# Side-chain recognition between a minibinder and a DUF1203 protein

The target is a DUF1203 domain-containing protein, and the sequence shown may represent one domain of it.

Target sequence: MTTTFTPRPIAPDTLKRLRHTDDAGRPCVPFTDPEGGDPLRCCLRPARQGERIALVSYAPLRRWAAETGADPGAYDEQGPVFIHADLCEGPAPAPAEYPYVRPGALRTFRRYDAGGNIVGGRLLEVPEDTTAAFDEALTEAFADPRVALVHVRAVEYGCFHFEVRRPA

Starting binder, a 72-residue helical miniprotein: MKKFLKYLFNPELYEKVSKEDIEKIRKIIKRLGNLSPEEVEEIVALVIHNEPFVDFLSEEEIERIVEHYLKI

Folding the sequences together gives this model.
Amino acid sequence: MTTTFTPRPIAPDTLKRLRHTDDAGRPCVPFTDPEGGDPLRCCLRPARQGERIALVSYAPLRRWAAETGADPGAYDEQGPVFIHADLCEGPAPAPAEYPYVRPGALRTFRRYDAGGNIVGGRLLEVPEDTTAAFDEALTEAFADPRVALVHVRAVEYGCFHFEVRRPA
Amino acid sequence: MKKFLKYLFNPELYEKVSKEDIEKIRKIIKRLGNLSPEEVEEIVALVIHNEPFVDFLSEEEIERIVEHYLKI
């Protein structure tokens, strides 16, 4: 059983840049994750203990807009994400679960139109049936024909987790 | 966790949040907890960071976010 929608990682070409200079213009400073558990956006899984990772500033809407020709203006934002410091294999194909889910966590689903404007949002307190809840929330978001893109964000520190684009 | 604090500020986004929406958030915070003015403003900033357009979330959803921060 797989997710209905496809969580997207940070693209490989973007990761190459972030491993040098992040979206705030800061150098990438790798370190070894002593505890593990940090949500990696390159591969959409938590880091394992002892992996080499980096905390970088990443601007997901800016990157999407560069691909699509959108101009998000003031909605463009950047924030902290963990990535592998070294090349990784990326996310597993056909995942059974959405990234970084746990029951009781708070997630927002920020809805964007094709121009990069925010057109809606929703809060989810993640229930025990995590995959079904995310499928439902994303189905609801894309029922609005204006919505081209959804960002799933963690409330705990207001950080970007992953994006989902409108299915073809 | 505290590693994220330096990345939260986006001044251009605050141009999009009305004073009325900020005051709605303050009222919710004050209803849910006894906080210093400084603590109220810290939670306001966290709520805005999560959803700068409060009219996209219900009052109940905003309350749930505020409740999360009050329990940290």

The target's site comprises strand residues L106, T108, R110, V119 through L123 and E125, together with loop residues A74, Y75, I118 and V155 through G158.

All structures and outcomes described here are computed predictions, not measurements. Each variant is made from the running best, initially the starting binder, and compared with it.

## F4L+L57Q

Binder F4, in helix 1, rests against target Y157, while L57, in the loop before helix 5, lies against target R122. The F4L+L57Q variant, set against the running best, is predicted to be a far weaker binder. No reliable bound arrangement emerges. Trading a ring for a smaller side chain and a hydrocarbon for an amide may cost nonpolar packing, but the two effects cannot be separated.

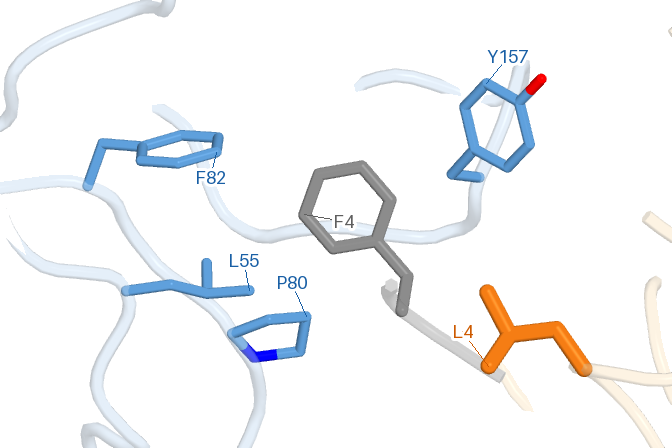
F4L overlaid on the earlier pose, with the old side chain gray, the new one orange, and target L55, P80, F82 and Y157 blue. Only one of the repeated predictions is pictured each time, with dashes for its possible hydrogen bonds; the discussion ignores those that don't recur across predictions.

## R64V+H68N

In binder helix 5, R64 touches target L106 and L123 and forms a salt bridge with E125; H68 meets target L106, V155 and E156. It seems that R64V+H68N, when placed in the running best, is highly unfavorable to predicted binding. The binder's placement becomes uncertain. Valine cannot keep the salt bridge, a plausible cost, although the asparagine may also contribute.

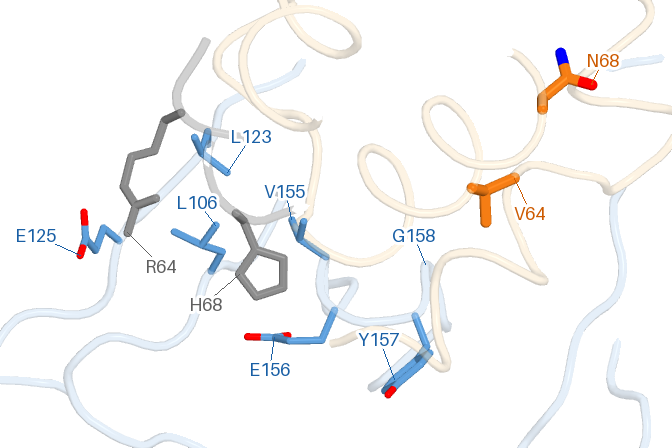
R64V+H68N overlaid on the earlier pose, near target L106, L123, E125, V155 and E156.

## K3I+E51Y

Binder K3, in helix 1, has no lasting target contact, and loop residue E51 only grazes target R110 and I118. When K3I+E51Y is introduced, the modelled complex is much weaker. Its geometry is unresolved, and the sparse original contacts do not explain so large a loss.

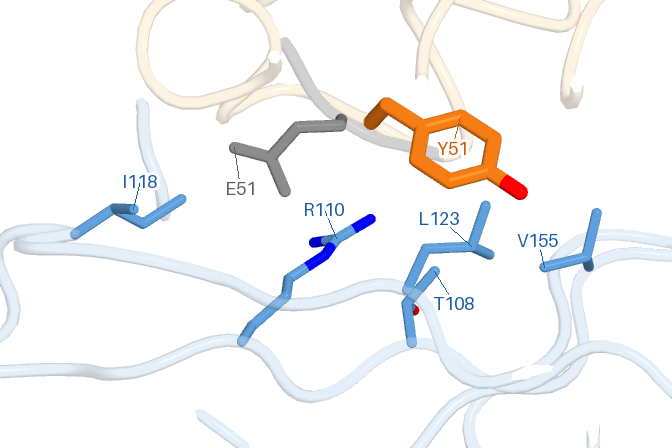
E51Y with target T108, R110, I118, L123 and V155.

## H68V

Here binder H68, which lies against target L106, V155 and E156, changes alone. The predicted effect of H68V on binding is strongly unfavorable. The binder has no dependable position on the target. In this sequence background, the interface may rely on the reach or polarity of the imidazole ring.

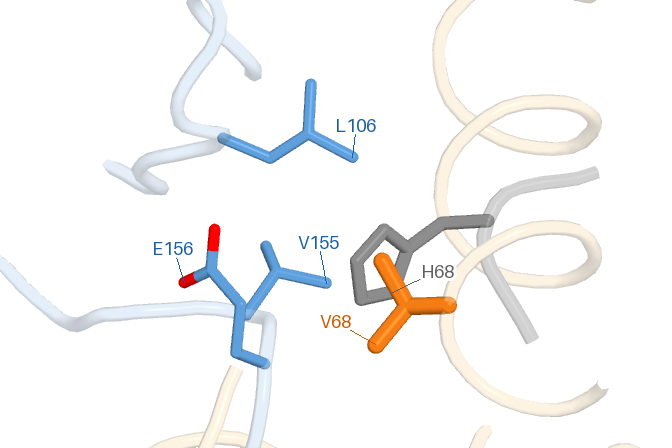
H68V overlaid on the earlier pose, beside target L106, V155 and E156.

## F53L+F56Y

In the binder loop, F53 contacts target Y75 and I118, and F56 covers target I118, V119 and G120. With F53L+F56Y, predicted binding persists essentially unchanged, and the running best stays.

The binder shifts. L53 makes no steady contact, while Y56 hydrogen-bonds to target T108, pairs backbone to backbone with G121, and packs against R110, I118 and G120. Binder E51 gains a salt bridge with target R110 as binder H49 releases R110 and G158. These gains and losses may roughly cancel.

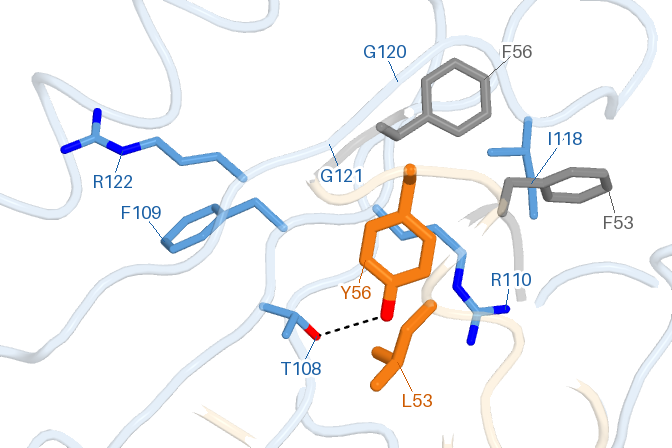
F53L+F56Y with target T108, R110, I118, G120 and G121.

## K3S+F56Y

Binder K3 has no steady partner, whereas F56 lies across target I118, V119 and G120. Set against the running best, the K3S+F56Y variant is a roughly equivalent binder in the prediction and is not retained. S3 remains uninvolved, and Y56 keeps V119 and G120, suggesting that either ring suits this surface. Binder P52 and F53 gain contact with target R110, while binder H49 again lets go.

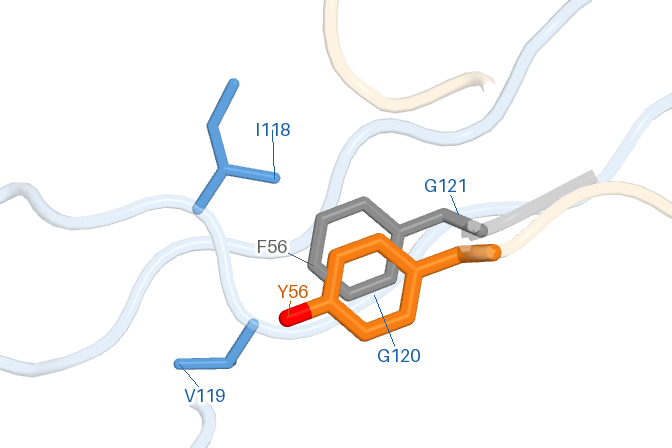
F56Y beside target I118 through G121.

## N50L+L57F

Binder N50, in helix 4, touches target V155 and hydrogen-bonds through its backbone to R110; binder L57 meets target R122. Placed in the running best, N50L+L57F seems very unfavorable to computed binding. No well-defined complex results. Leucine can still offer the backbone bond, so crowding by the larger F57 is one possibility, though neither substitution is isolated.

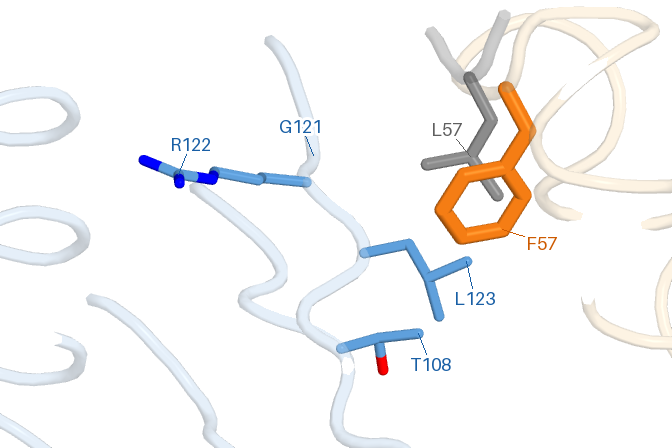
L57F with target T108, G121, R122 and L123.

## R64K

Binder R64 combines packing against target L106 and L123 with an ion pair to E125. When R64K is introduced, the predicted complex is about as tight as before, and the running best stands. K64 loses L106 but keeps L123 and the salt bridge, so a long cationic side chain appears sufficient. The binder also shifts, giving up its H49 contacts and bringing its loop against target T108 and R110.

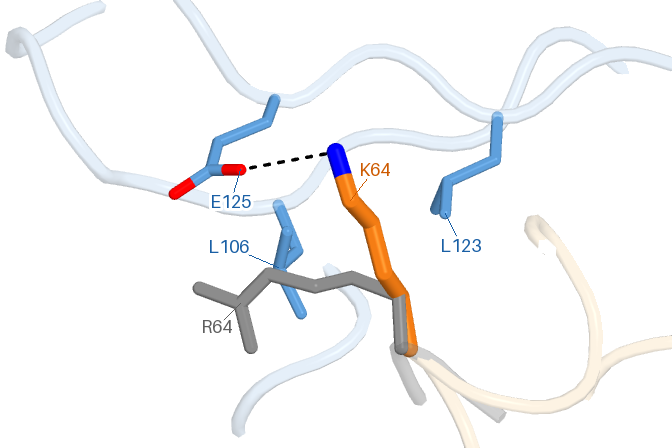
R64K with target L106, L123 and E125.

## M1R+E61R

Binder M1 makes no persistent contact. E61, in helix 5, rests on target L123 and hydrogen-bonds to its backbone. The computed effect of M1R+E61R on binding is severely unfavorable. No trustworthy placement is found. A likely cause is that arginine cannot replace the carboxylate as a hydrogen-bond acceptor, though a role for M1R is not excluded.

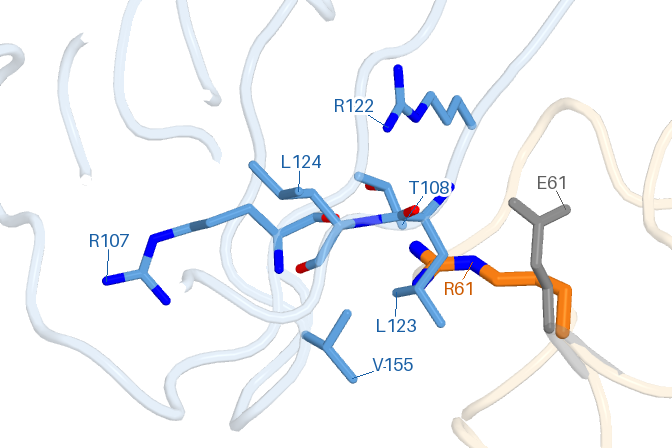
E61R overlaid on the earlier pose, near target R107, R122, L123 and L124.

## R64N

A short, neutral amide replaces binder R64, the partner of target L106, L123 and E125. With R64N, predicted binding deteriorates sharply relative to the running best. The new contacts cannot be assigned reliably. Since lysine is tolerated, while the asparagine and valine variants both fare badly, this position probably needs length, positive charge or both.

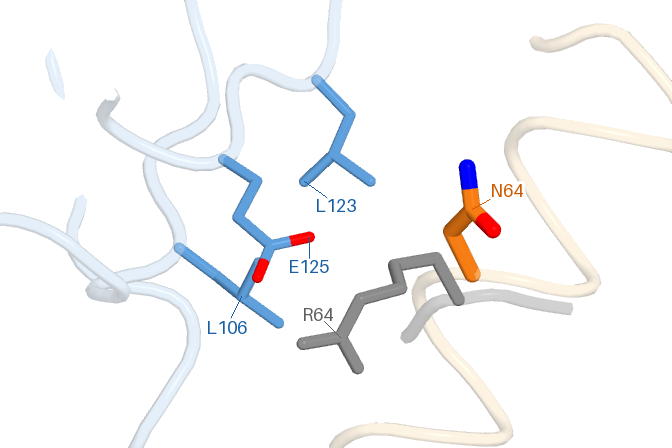
R64N overlaid on the earlier pose, beside target L106, L123 and E125.

## F53E

Binder F53, whose ring lies against target Y75 and I118, becomes an acidic residue. The F53E variant, set against the running best, is predicted to be a far stronger binder and takes its place.

E53 forms a salt bridge with target R110, hydrogen-bonds to T108 and touches G121. In the shifted complex, binder L5 reaches target Y157, P52 meets target R110 and L57 meets target G121, while H49 disengages. The gain probably comes from matching a carboxylate to a neighboring cation and hydroxyl group. Leucine here cannot make these bonds, and other variants release H49 without benefit.

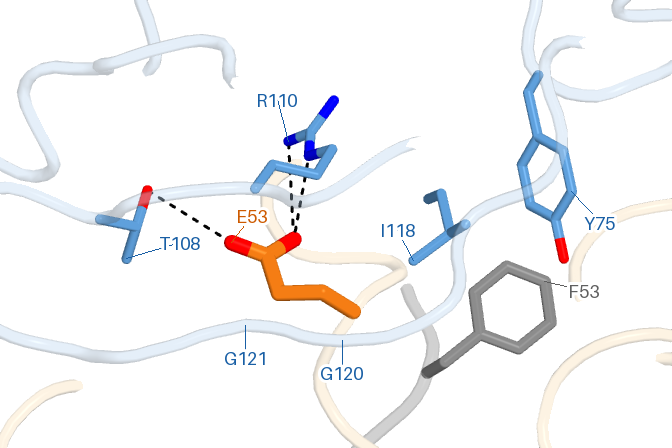
F53E with target Y75, T108, R110, I118 and G121.

## E51I+I72L

In the new running best, binder E51 touches and hydrogen-bonds to target T108, and terminal I72 brushes target E156. It seems that E51I+I72L is favorable to predicted binding, and both substitutions are carried forward with F53E.

I51 packs against T108 without the hydrogen bond, and L72 still only brushes E156. Binder H68 gains a hydrogen bond to target E156, and Y69 one to the backbone of target V155. Binder N50 reaches target G158, while L5 leaves target Y157. With E53 already serving T108 and R110, a second acid may be less useful than a nonpolar group, but the credit belongs to the pair.

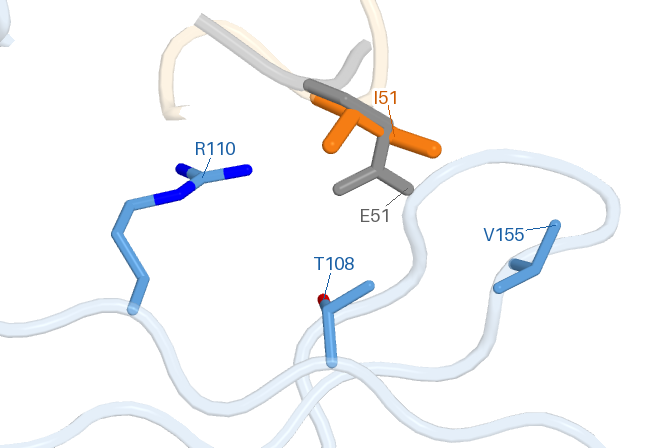
E51I with target T108, R110 and V155.

## N50F+F56Y+H68V+Y69N

Binder N50 now touches target Y157 and G158 and bonds to R110, while F56 covers target I118 through G120. In helix 5, H68 contacts target L106 and E156, and Y69 lies against target V155 and E156. When N50F+F56Y+H68V+Y69N is introduced, the modelled complex is weaker.

F50 loses G158, Y56 keeps the old packing, and V68 touches V155 and E156 without a hydrogen bond. N69 bonds to the target backbone at V155 and Y157 but lacks the tyrosine's packing, and binder F4 leaves Y157. Poorer packing at binder positions 50 and 69 may underlie the decline.

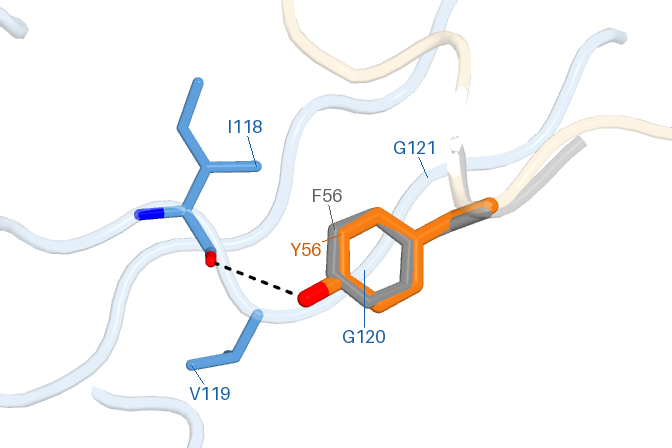
F56Y alongside target I118, V119, G120 and G121.

## N50F+E53F+F56Y+H68V

Binder E53, bonded to target T108 and R110, reverts to phenylalanine. Also replaced are N50, beside target Y157 and G158; F56, over target I118 through G120; and H68, against target L106 and E156. The predicted effect on binding is strongly unfavorable. No clear bound arrangement remains. The preceding variant shares the other three substitutions and suffers less, which points to the missing carboxylate, although the two also differ at position 69.

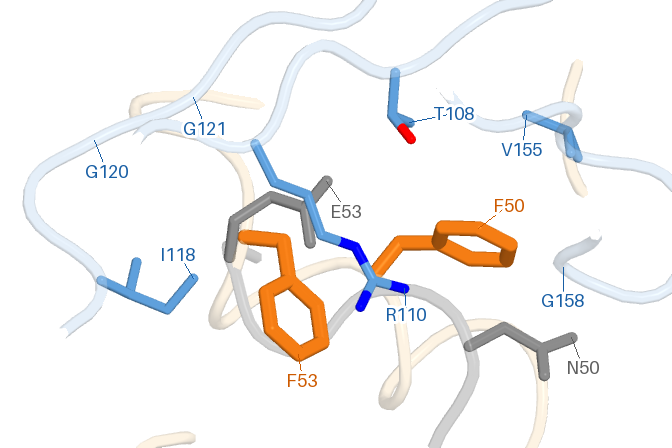
N50F+E53F with target T108, R110, I118, V155 and G158.

## L13V+Y69M

Binder L13, in helix 2, rests on target Y75. Binder Y69 packs against target V155 and E156 and bonds to the V155 backbone. With L13V+Y69M, computed binding deteriorates relative to the running best. V13 merely skims target A74, and M69 scarcely reaches V155. New contacts from binder K16 and L72 apparently fail to offset the lost packing and hydrogen bond.

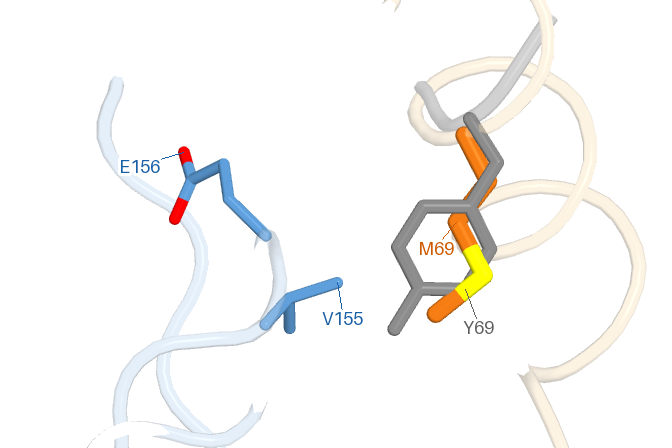
Y69M beside target V155 and E156.

## E12Y+P52M+E53Y+E61I

Binder E12, in helix 2, touches target A74, and P52 meets target R110 and I118. E53 bonds to target T108 and R110, and E61 to the backbone of target L123. Set against the running best, this variant is expected to be a much weaker binder. Its position on the target is uncertain. Removing the bonding carboxylates could explain this, as could loosening the loop by replacing proline.

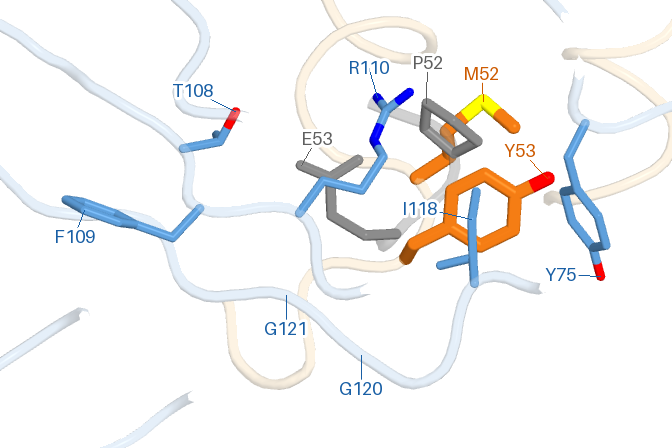
P52M+E53Y with target Y75, T108, R110 and I118.

## N50V+P52A+E53K+L57A

Binder N50, P52 and E53 all engage target R110, while L57 lies against target G121 and R122. Placed in the running best, N50V+P52A+E53K+L57A seems highly unfavorable to predicted binding. No credible complex is obtained. Lysine would put a positive charge near R110, and the alanines offer less packing surface; either or both may matter.

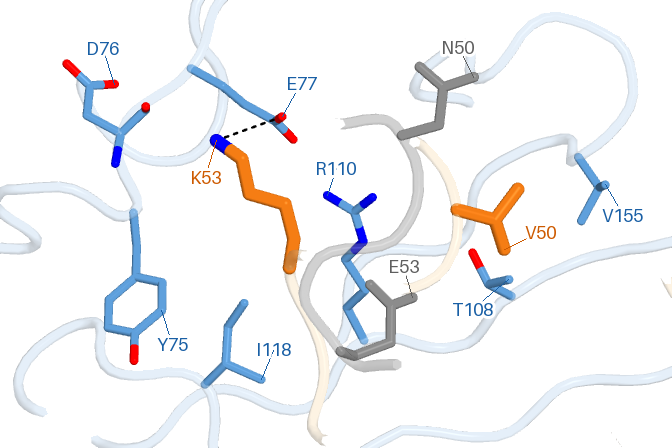
N50V+E53K with target Y75, T108, R110, I118 and V155.

## N50L+F56Y+R64K+H68V

Binder N50 contacts target R110, Y157 and G158, and F56 spans target I118 through G120. R64 engages target L106, L123 and E125, and H68 meets target L106 and E156. When N50L+F56Y+R64K+H68V is introduced, the predicted complex is tighter, and this variant becomes the running best.

L50 preserves the asparagine's contacts, Y56 adds a hydrogen bond to the I118 backbone, and K64 keeps L123 and the salt bridge. V68 settles against target V155 and E156, while binder I65 gains V155 and L72 gains Y157. Added nonpolar packing and the new bond plausibly contribute, but no substitution is isolated. Each has appeared in neutral or unfavorable variants, and H68V alone is very damaging in the starting binder, so their value seems to depend on the surrounding sequence.

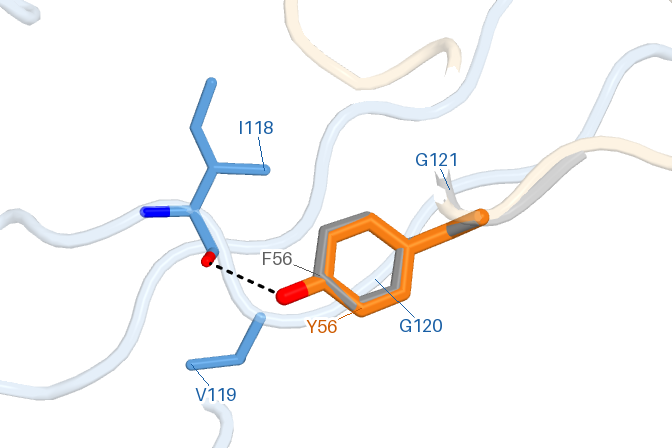
F56Y with target I118 through G121.

## The final design

The best design overall carries N50L+E51I+E53 in place of the starting N50, E51 and F53, together with F56Y+R64K+H68V+I72L. It is predicted to bind far more strongly than the starting binder, with a confidently modelled interface.

Final sequence: MKKFLKYLFNPELYEKVSKEDIEKIRKIIKRLGNLSPEEVEEIVALVIHLIPEVDYLSEEEIEKIVEVYLKL

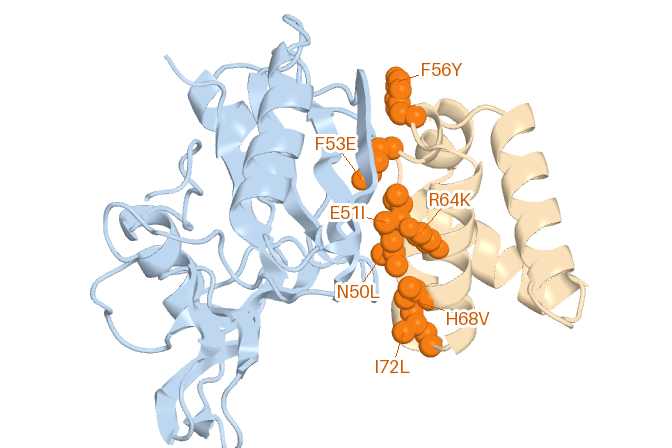
The whole final complex, with the target pale blue, the binder pale orange, and side chains that differ from the start as orange spheres.

## What this target wants from a binder

The predictions most clearly favor glutamate at binder position 53, facing target T108 and R110. Around it they favor nonpolar packing from binder L50, I51, P52 and L57, although these are tested only in combinations. Either phenylalanine or tyrosine at position 56 covers target I118 through G120, and tyrosine can add a hydrogen bond.

Along binder helix 5, the favored arrangement has E61 bonding to the backbone of target L123, arginine or lysine at 64 pairing with target E125, and Y69 both packing against and bonding to target V155. Binder I65, V68 and L72 complete this face, while L13 in helix 2 covers target Y75.

The predictions disfavor a short, neutral residue at binder position 64, and variants that remove the acid at 53 or 61 or replace L57 or Y69. Valine at 68 is favored only alongside the other substitutions of the final design and is best avoided as a lone change to the starting binder.